The target is a tetratricopeptide repeat protein from the Parcubacteria group, possibly a single domain of it.

Target sequence: MAITTDKTKAKAREALLEMAKAWEKEPGKIQHAIEAYERVIGIDPESKEAEKAREALLEIAKRFEKEGKKYSAYYLYQKIGYGKEGMSKRAV

Starting nanobody, numbered sequentially along the chain: QVQLQESGGGLVQAGGSLRLSCVASGRDFSTALTVWFRQAPGKERKFVAAILGSGGYEAESVKGRFTISRDNAKNTVHLQMNSLKPEDTAVYYCHSIPREDGADYWGKGTQVTVSS

Structure prediction before any mutation:
Amino acid sequence: MAITTDKTKAKAREALLEMAKAWEKEPGKIQHAIEAYERVIGIDPESKEAEKAREALLEIAKRFEKEGKKYSAYYLYQKIGYGKEGMSKRAV
Amino acid sequence: QVQLQESGGGLVQAGGSLRLSCVASGRDFSTALTVWFRQAPGKERKFVAAILGSGGYEAESVKGRFTISRDNAKNTVHLQMNSLKPEDTAVYYCHSIPREDGADYWGKGTQVTVSS
């Protein structure tokens, strides 16, 4: 049986944000956090939760760039909708 | 079609344990986000625990007592509930959102009653 409502899907997205925030602060769990943020966006790209997830992923990507992890940063920029031009500018 | 069915509920004394199962059929749910909610009489549904991939997360109110896990071979998500308290009394629902599906799925719920 399948049931759909905006309220219940929003609660699932909120749970994912809570999961991601907790994992982001836990050593060794950054990839779990990234996956959870990505799933928030995948469930409803236009949601308020997706906006928060993109902001969080953007900050993670900027941190990766400062750490010299260019390909990890590029991957995240792609996932949050920053265009190829943004990442290609660095490669050129 | 896609169906979710919860089981494992029942009556248990405070301090006891129950193991809930959410069995999915009709498609593979190994990459789905699956969430356990509970609803006490007269209250809104509240988040209990969620699993995405291998990563489980439990709400602060149940952390240390409840553990969520997945058995992909059986297309099943479990909620192990230990040290149960009367305030855990509720109908427990599983809710699953497949990775690239715009729909979400609910089970019918399983009653958990914890007596003092």

All structures and effects on binding described here are computed by a structure prediction model, not measured in the laboratory.

Trial 1 introduces Leu52Lys into CDR2 of the starting nanobody, and predicted binding is much weaker. The leucine rests against target Glu35, Ala36 and Arg39, whereas the lysine variant cannot be placed reliably on the target. Although lysine could in principle pair with Glu35, it probably loses hydrophobic packing and brings a positive charge close to Arg39. The starting design remains the baseline.

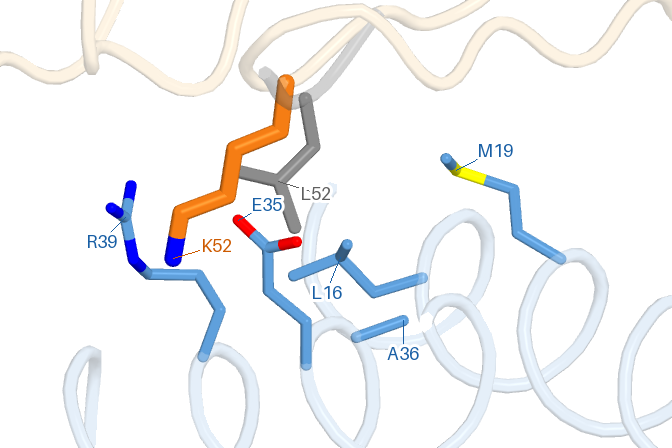
Leu52Lys laid onto the earlier pose near target Glu35, Ala36 and Arg39, with the old side chain in gray, the new one in orange and target residues in blue. The close-ups each come from a single predicted structure, whose polar contacts are dashed; the text follows the consensus of the predictions, so the two can differ.

In trial 2, the CDR3 mutation Arg99Asn leaves predicted binding essentially unchanged. The binder's arginine lies close to the like-charged target Arg39, and the neutral asparagine only grazes that residue. Any repulsion between the arginines therefore seems to cost little, or its removal is offset by reduced contact. The baseline keeps Arg99.

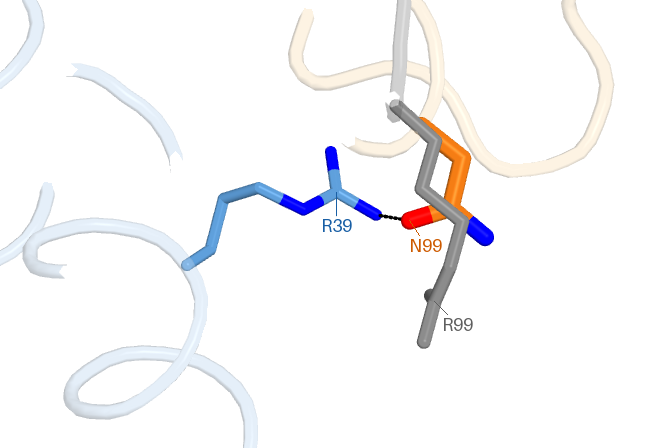
Arg99Asn beside target Arg39.

Trial 3 combines Leu52Ala and Tyr57Phe in CDR2 and is predicted to weaken binding greatly. In the baseline, Tyr57 lies against target Glu18, Met19 and Ala22. Phenylalanine keeps its ring but lacks the hydroxyl, while alanine removes most of the side chain that meets target Glu35, Ala36 and Arg39. No dependable complex emerges, and either loss could be responsible. Neither mutation is kept.

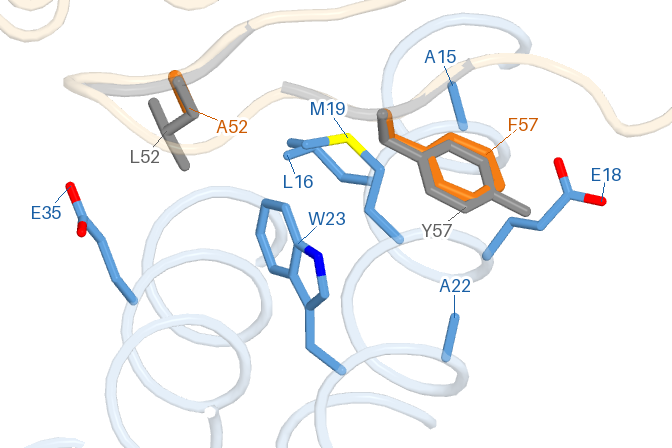
Leu52Ala and Tyr57Phe laid onto the earlier pose, with target Glu18, Met19, Ala22 and Glu35.

With Tyr57Asn and the CDR3 mutation Gly102Glu in trial 4, predicted binding is again far weaker. Asparagine cannot supply the broad aromatic face that covers target Met19 and Ala22, and glutamate adds bulk and charge where the glycine backbone hydrogen bonds to target Lys9. The variant's position on the target is uncertain, so these explanations are inferences. The baseline stands.

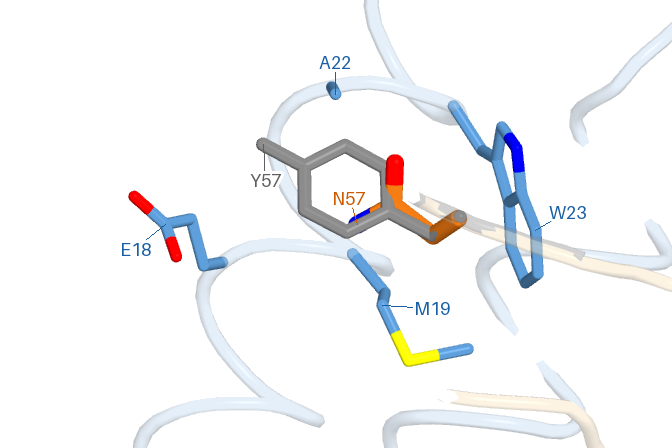
Tyr57Asn laid onto the earlier pose, facing target Glu18, Met19, Ala22 and Trp23.

Trial 5 pairs Ala32Trp in CDR1 with Tyr57Lys, which is predicted to weaken binding severely. Binder Ala32 has no consistent contact with the target, and the variant has no well-defined binding mode. A flexible lysine may be a poor substitute for the ring even with target Glu18 nearby, though the bulky tryptophan could also disturb its own loop. Both mutations are discarded.

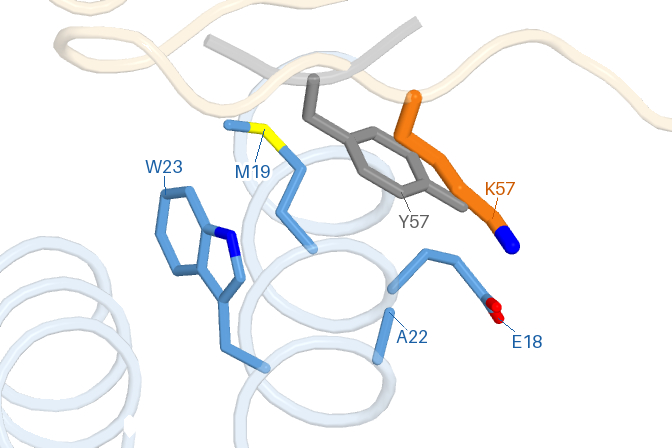
Tyr57Lys near target Glu18, Met19, Ala22 and Trp23.

Trial 6 tests Gly55Pro in CDR2, and predicted binding is stronger. Glycine only brushes target Met19, Trp23 and His32, whereas the proline ring packs against Trp23 and His32. Binder Tyr57 also gains a hydrogen bond to target Glu18. Proline plausibly helps by offering a nonpolar surface to the aromatic side chains and by restricting the loop's flexibility. This variant becomes the baseline.

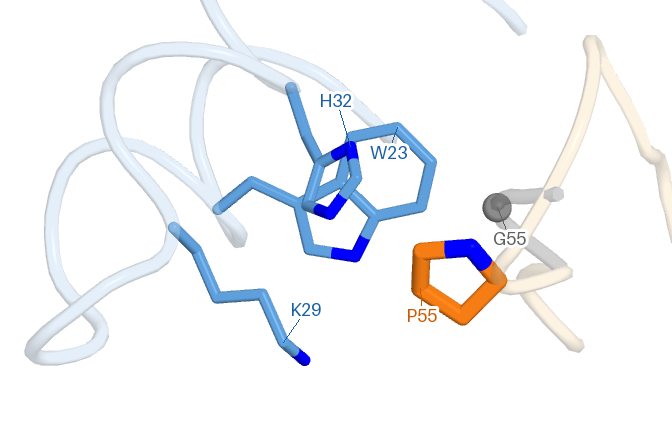
Gly55Pro beside target Trp23 and His32.

In trial 7, Thr31Asp in CDR1 and Asp104Trp in CDR3 are together predicted to weaken binding. Binder position 31 keeps its backbone hydrogen bond to target Arg39. The tryptophan extends the contact at position 104 from target Lys9 to Thr8 and Ala12, and binder Glu44 gains a salt bridge with target Lys11. However, the hydrogen bonds from binder Tyr57 to Glu18 and from binder Gly102 to Lys9 disappear, as does the packing of binder Trp106 on Thr8. The large ring may gain its contacts by displacing others, although its effect is not isolated. The baseline is retained.

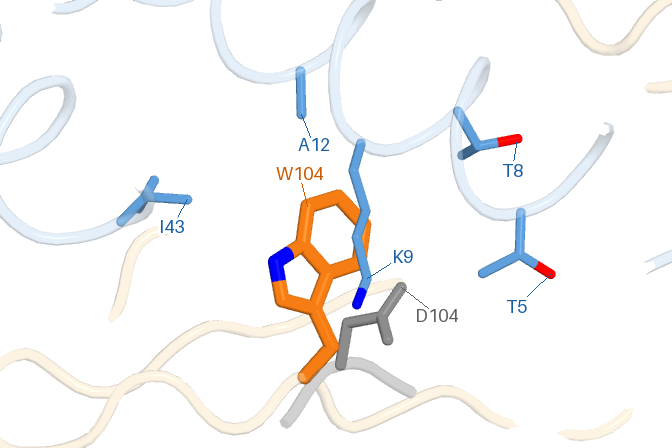
Asp104Trp near target Thr8, Lys9 and Ala12.

Trial 8 makes the adjacent CDR2 mutations Gly56Gln and Tyr57His, and predicted binding is much weaker. The glycine makes only glancing contact with target Trp23, and the variant fails to settle into a credible pose. The smaller, more polar histidine probably cannot reproduce both the tyrosine's packing and its hydrogen bond to target Glu18, while glutamine may strain a loop suited to glycine. Neither is carried forward.

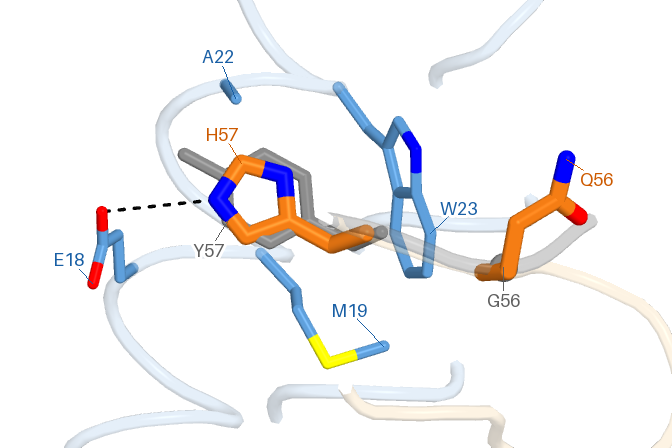
Gly56Gln and Tyr57His near target Glu18, Met19, Ala22 and Trp23.

For Pro98Leu and Gly102Asn, both placed in CDR3 in trial 9, predicted binding is much stronger. Pro98 has no persistent target contact, but Leu98 forms a backbone hydrogen bond to target Arg39. Asn102 preserves the backbone hydrogen bond to target Lys9 and adds hydrogen bonds to Arg39 and the backbone of target Gly42. Binder Ile97 now packs against Lys9 as well. The asparagine amide, which can both donate and accept hydrogen bonds, appears well matched to this polar site, and removing the proline may let the loop fit more closely. Their separate contributions are unresolved, and both join Pro55 in the new baseline.

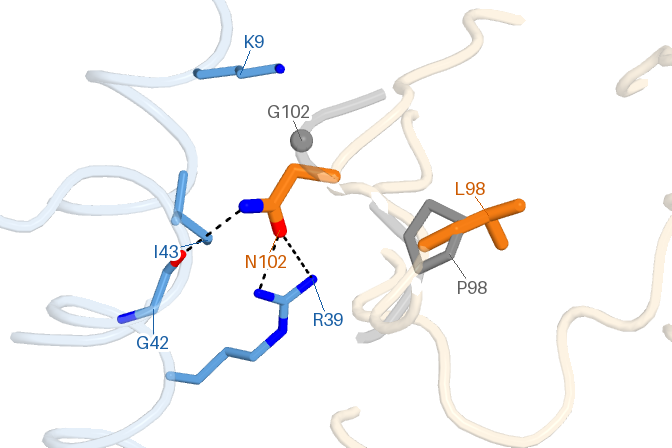
Pro98Leu and Gly102Asn with target Lys9, Arg39, Gly42 and Ile43.

Trial 10 applies the reversions Pro55Gly and Leu98Pro, which are predicted to weaken binding sharply. Packing against target His32 fades to a light touch, and binder Ile97 loses its packing on target Lys9. Position 98 retains its backbone hydrogen bond to target Arg39, so loss of that bond cannot explain the decline. Asn102 is still present and does not sustain the predicted gain by itself. Pro55 and Leu98 stay in the baseline.

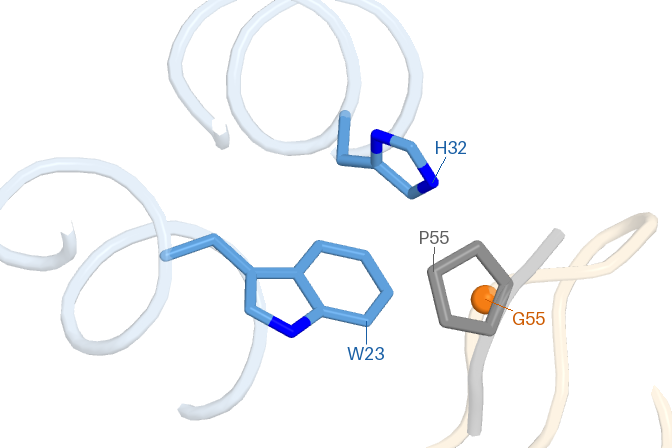
Pro55Gly beside target Trp23 and His32.

The CDR3 mutation Ile97Phe in trial 11 makes predicted binding far weaker. The isoleucine sits against target Lys9 and Ile43 and hydrogen bonds through its backbone to Arg39, but the phenylalanine variant yields no trustworthy pose. Because both residues are hydrophobic, shape is the likely problem: the rigid ring may not fit where the compact, branched chain does. Ile97 is kept.

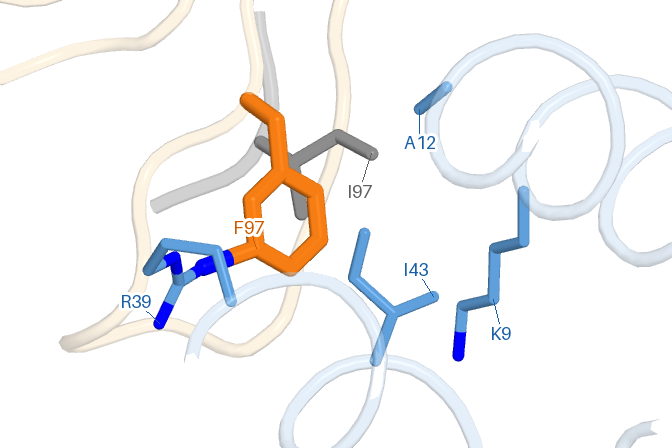
Ile97Phe among target Lys9, Ala12, Arg39 and Ile43.

In trial 12, Leu52His and Leu98Trp give weaker predicted binding. Leu52 packs on target Arg39, whereas histidine only skims target Leu16, Met19 and Glu35. Trp98 loses the backbone hydrogen bond to Arg39 and hardly meets it. Elsewhere, binder Arg99 packs on Arg39, Asn102 hydrogen bonds to the backbone of target Ile43, and Asp104 hydrogen bonds to target Thr8. These gains apparently do not compensate for the looser fit at the mutated positions, and the baseline is unchanged.

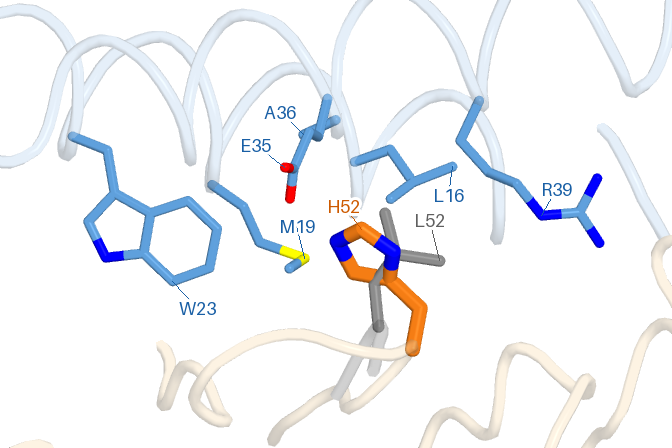
Leu52His near target Leu16, Met19, Glu35 and Arg39.

Trial 13 introduces Leu52Val and Pro55Val and is predicted to weaken binding substantially. Val55 packs against target Trp23 and His32, but the shorter Val52 loses the packing on target Arg39 and makes only marginal contact with Leu16 and Met19. The hydrogen bond from binder Tyr57 to target Glu18 is also lost. This suggests that position 52 needs leucine's reach as well as its nonpolar character, although losing the proline's rigidity may contribute. Both mutations are dropped.

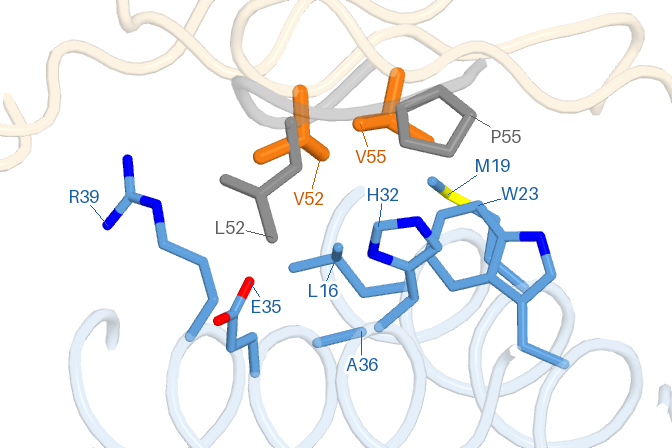
Leu52Val and Pro55Val with target Leu16, Met19, Trp23, His32 and Arg39.

Leu33Val, a CDR1 mutation tested in trial 14, has no appreciable effect on predicted binding. Valine preserves the hydrophobic contact with target Leu16, although binder Ala50 no longer packs on target Met19. This site seems to accept either aliphatic side chain, and the baseline keeps leucine.

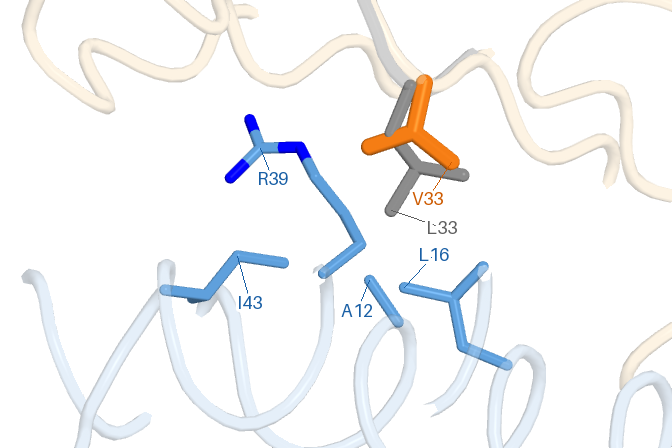
Leu33Val near target Ala12 and Leu16.

Trial 15 combines Leu33Val with Pro55Asn, and predicted binding is about the same as for the baseline. Val33 again meets target Leu16, while Asn55 packs on target Trp23 and His32 and hydrogen bonds to His32. Since Leu33Val alone is neutral, asparagine appears to be an adequate replacement for proline, perhaps trading rigidity for a polar contact. The baseline is not replaced.

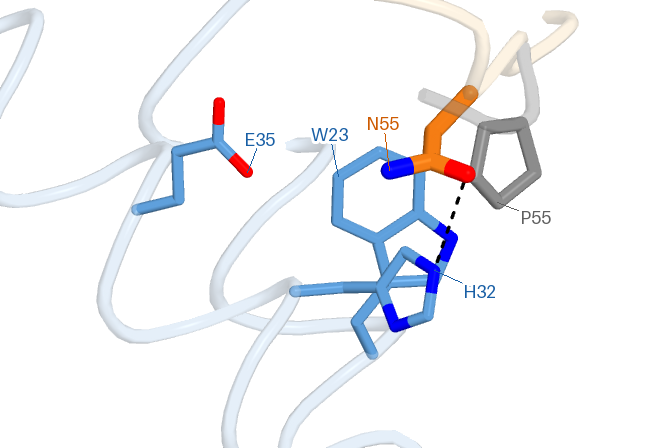
Pro55Asn near target Trp23, His32 and Glu35.

In trial 16, the CDR3 mutations Arg99Ala and Asp104Ala are predicted to weaken binding. Ala99 removes the like charge near target Arg39 and scarcely contacts it, while Ala104 still packs on target Lys9. The contacts do not clearly explain the decline. Because Arg99Asn is neutral on an earlier baseline, loss of the aspartate's negative charge near Lys9 is a plausible but unproven cause. Neither mutation is adopted.

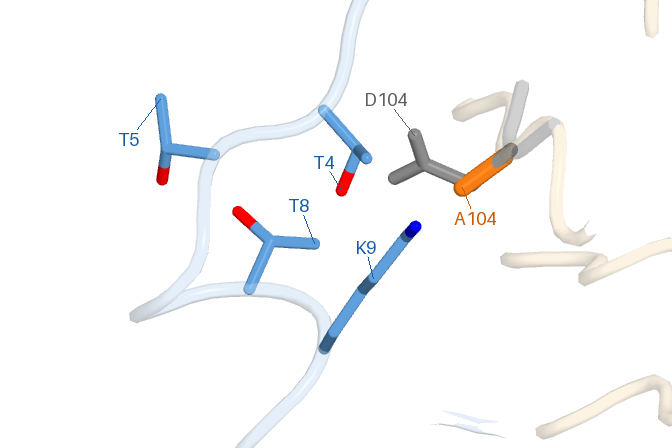
Asp104Ala near target Thr5, Thr8 and Lys9.

The best design is the variant from trial 9, which carries Gly55Pro, Pro98Leu and Gly102Asn. Its interface is modelled with confidence, and its predicted binding is much stronger than that of the starting nanobody.

Final sequence: QVQLQESGGGLVQAGGSLRLSCVASGRDFSTALTVWFRQAPGKERKFVAAILGSPGYEAESVKGRFTISRDNAKNTVHLQMNSLKPEDTAVYYCHSILREDNADYWGKGTQVTVSS

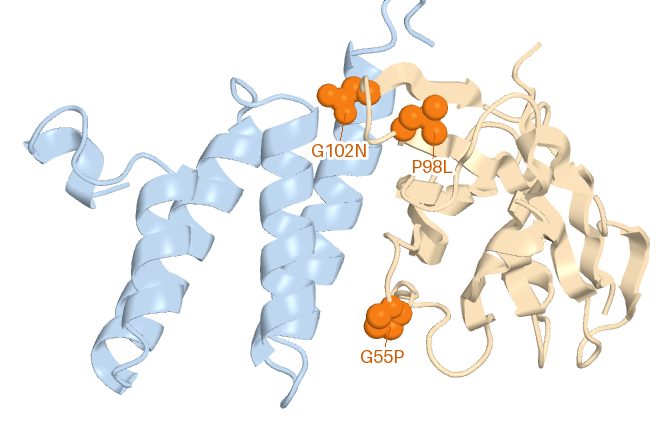
The final complex, with the target in pale blue, the binder in pale orange and the side chains that differ from the start as orange spheres.

Against this helical surface, the predictions favor a binder anchored through CDR2 and CDR3. In CDR2, they favor leucine at position 52 against target Arg39, proline or asparagine at 55 against His32, and tyrosine at 57 to cover Met19, Ala22 and Trp23 and hydrogen bond to Glu18. In CDR3, they favor the branched Ile97 against target Lys9 and Ile43, together with Leu98 and Asn102, which hydrogen bond to Arg39 and, through the asparagine, to Lys9 and Gly42. Binder position 33 accepts leucine or valine against target Leu16, while framework Phe37, Phe47 and Trp106 provide aromatic packing along the target stretch from Thr8 to Glu18.

The clearest things to avoid are lysine at binder position 52, phenylalanine at 97 and glycine at 55. The predictions also disfavor shortening Leu52, replacing Tyr57 or Asp104, and placing tryptophan at 98, although these changes are tested only alongside other mutations.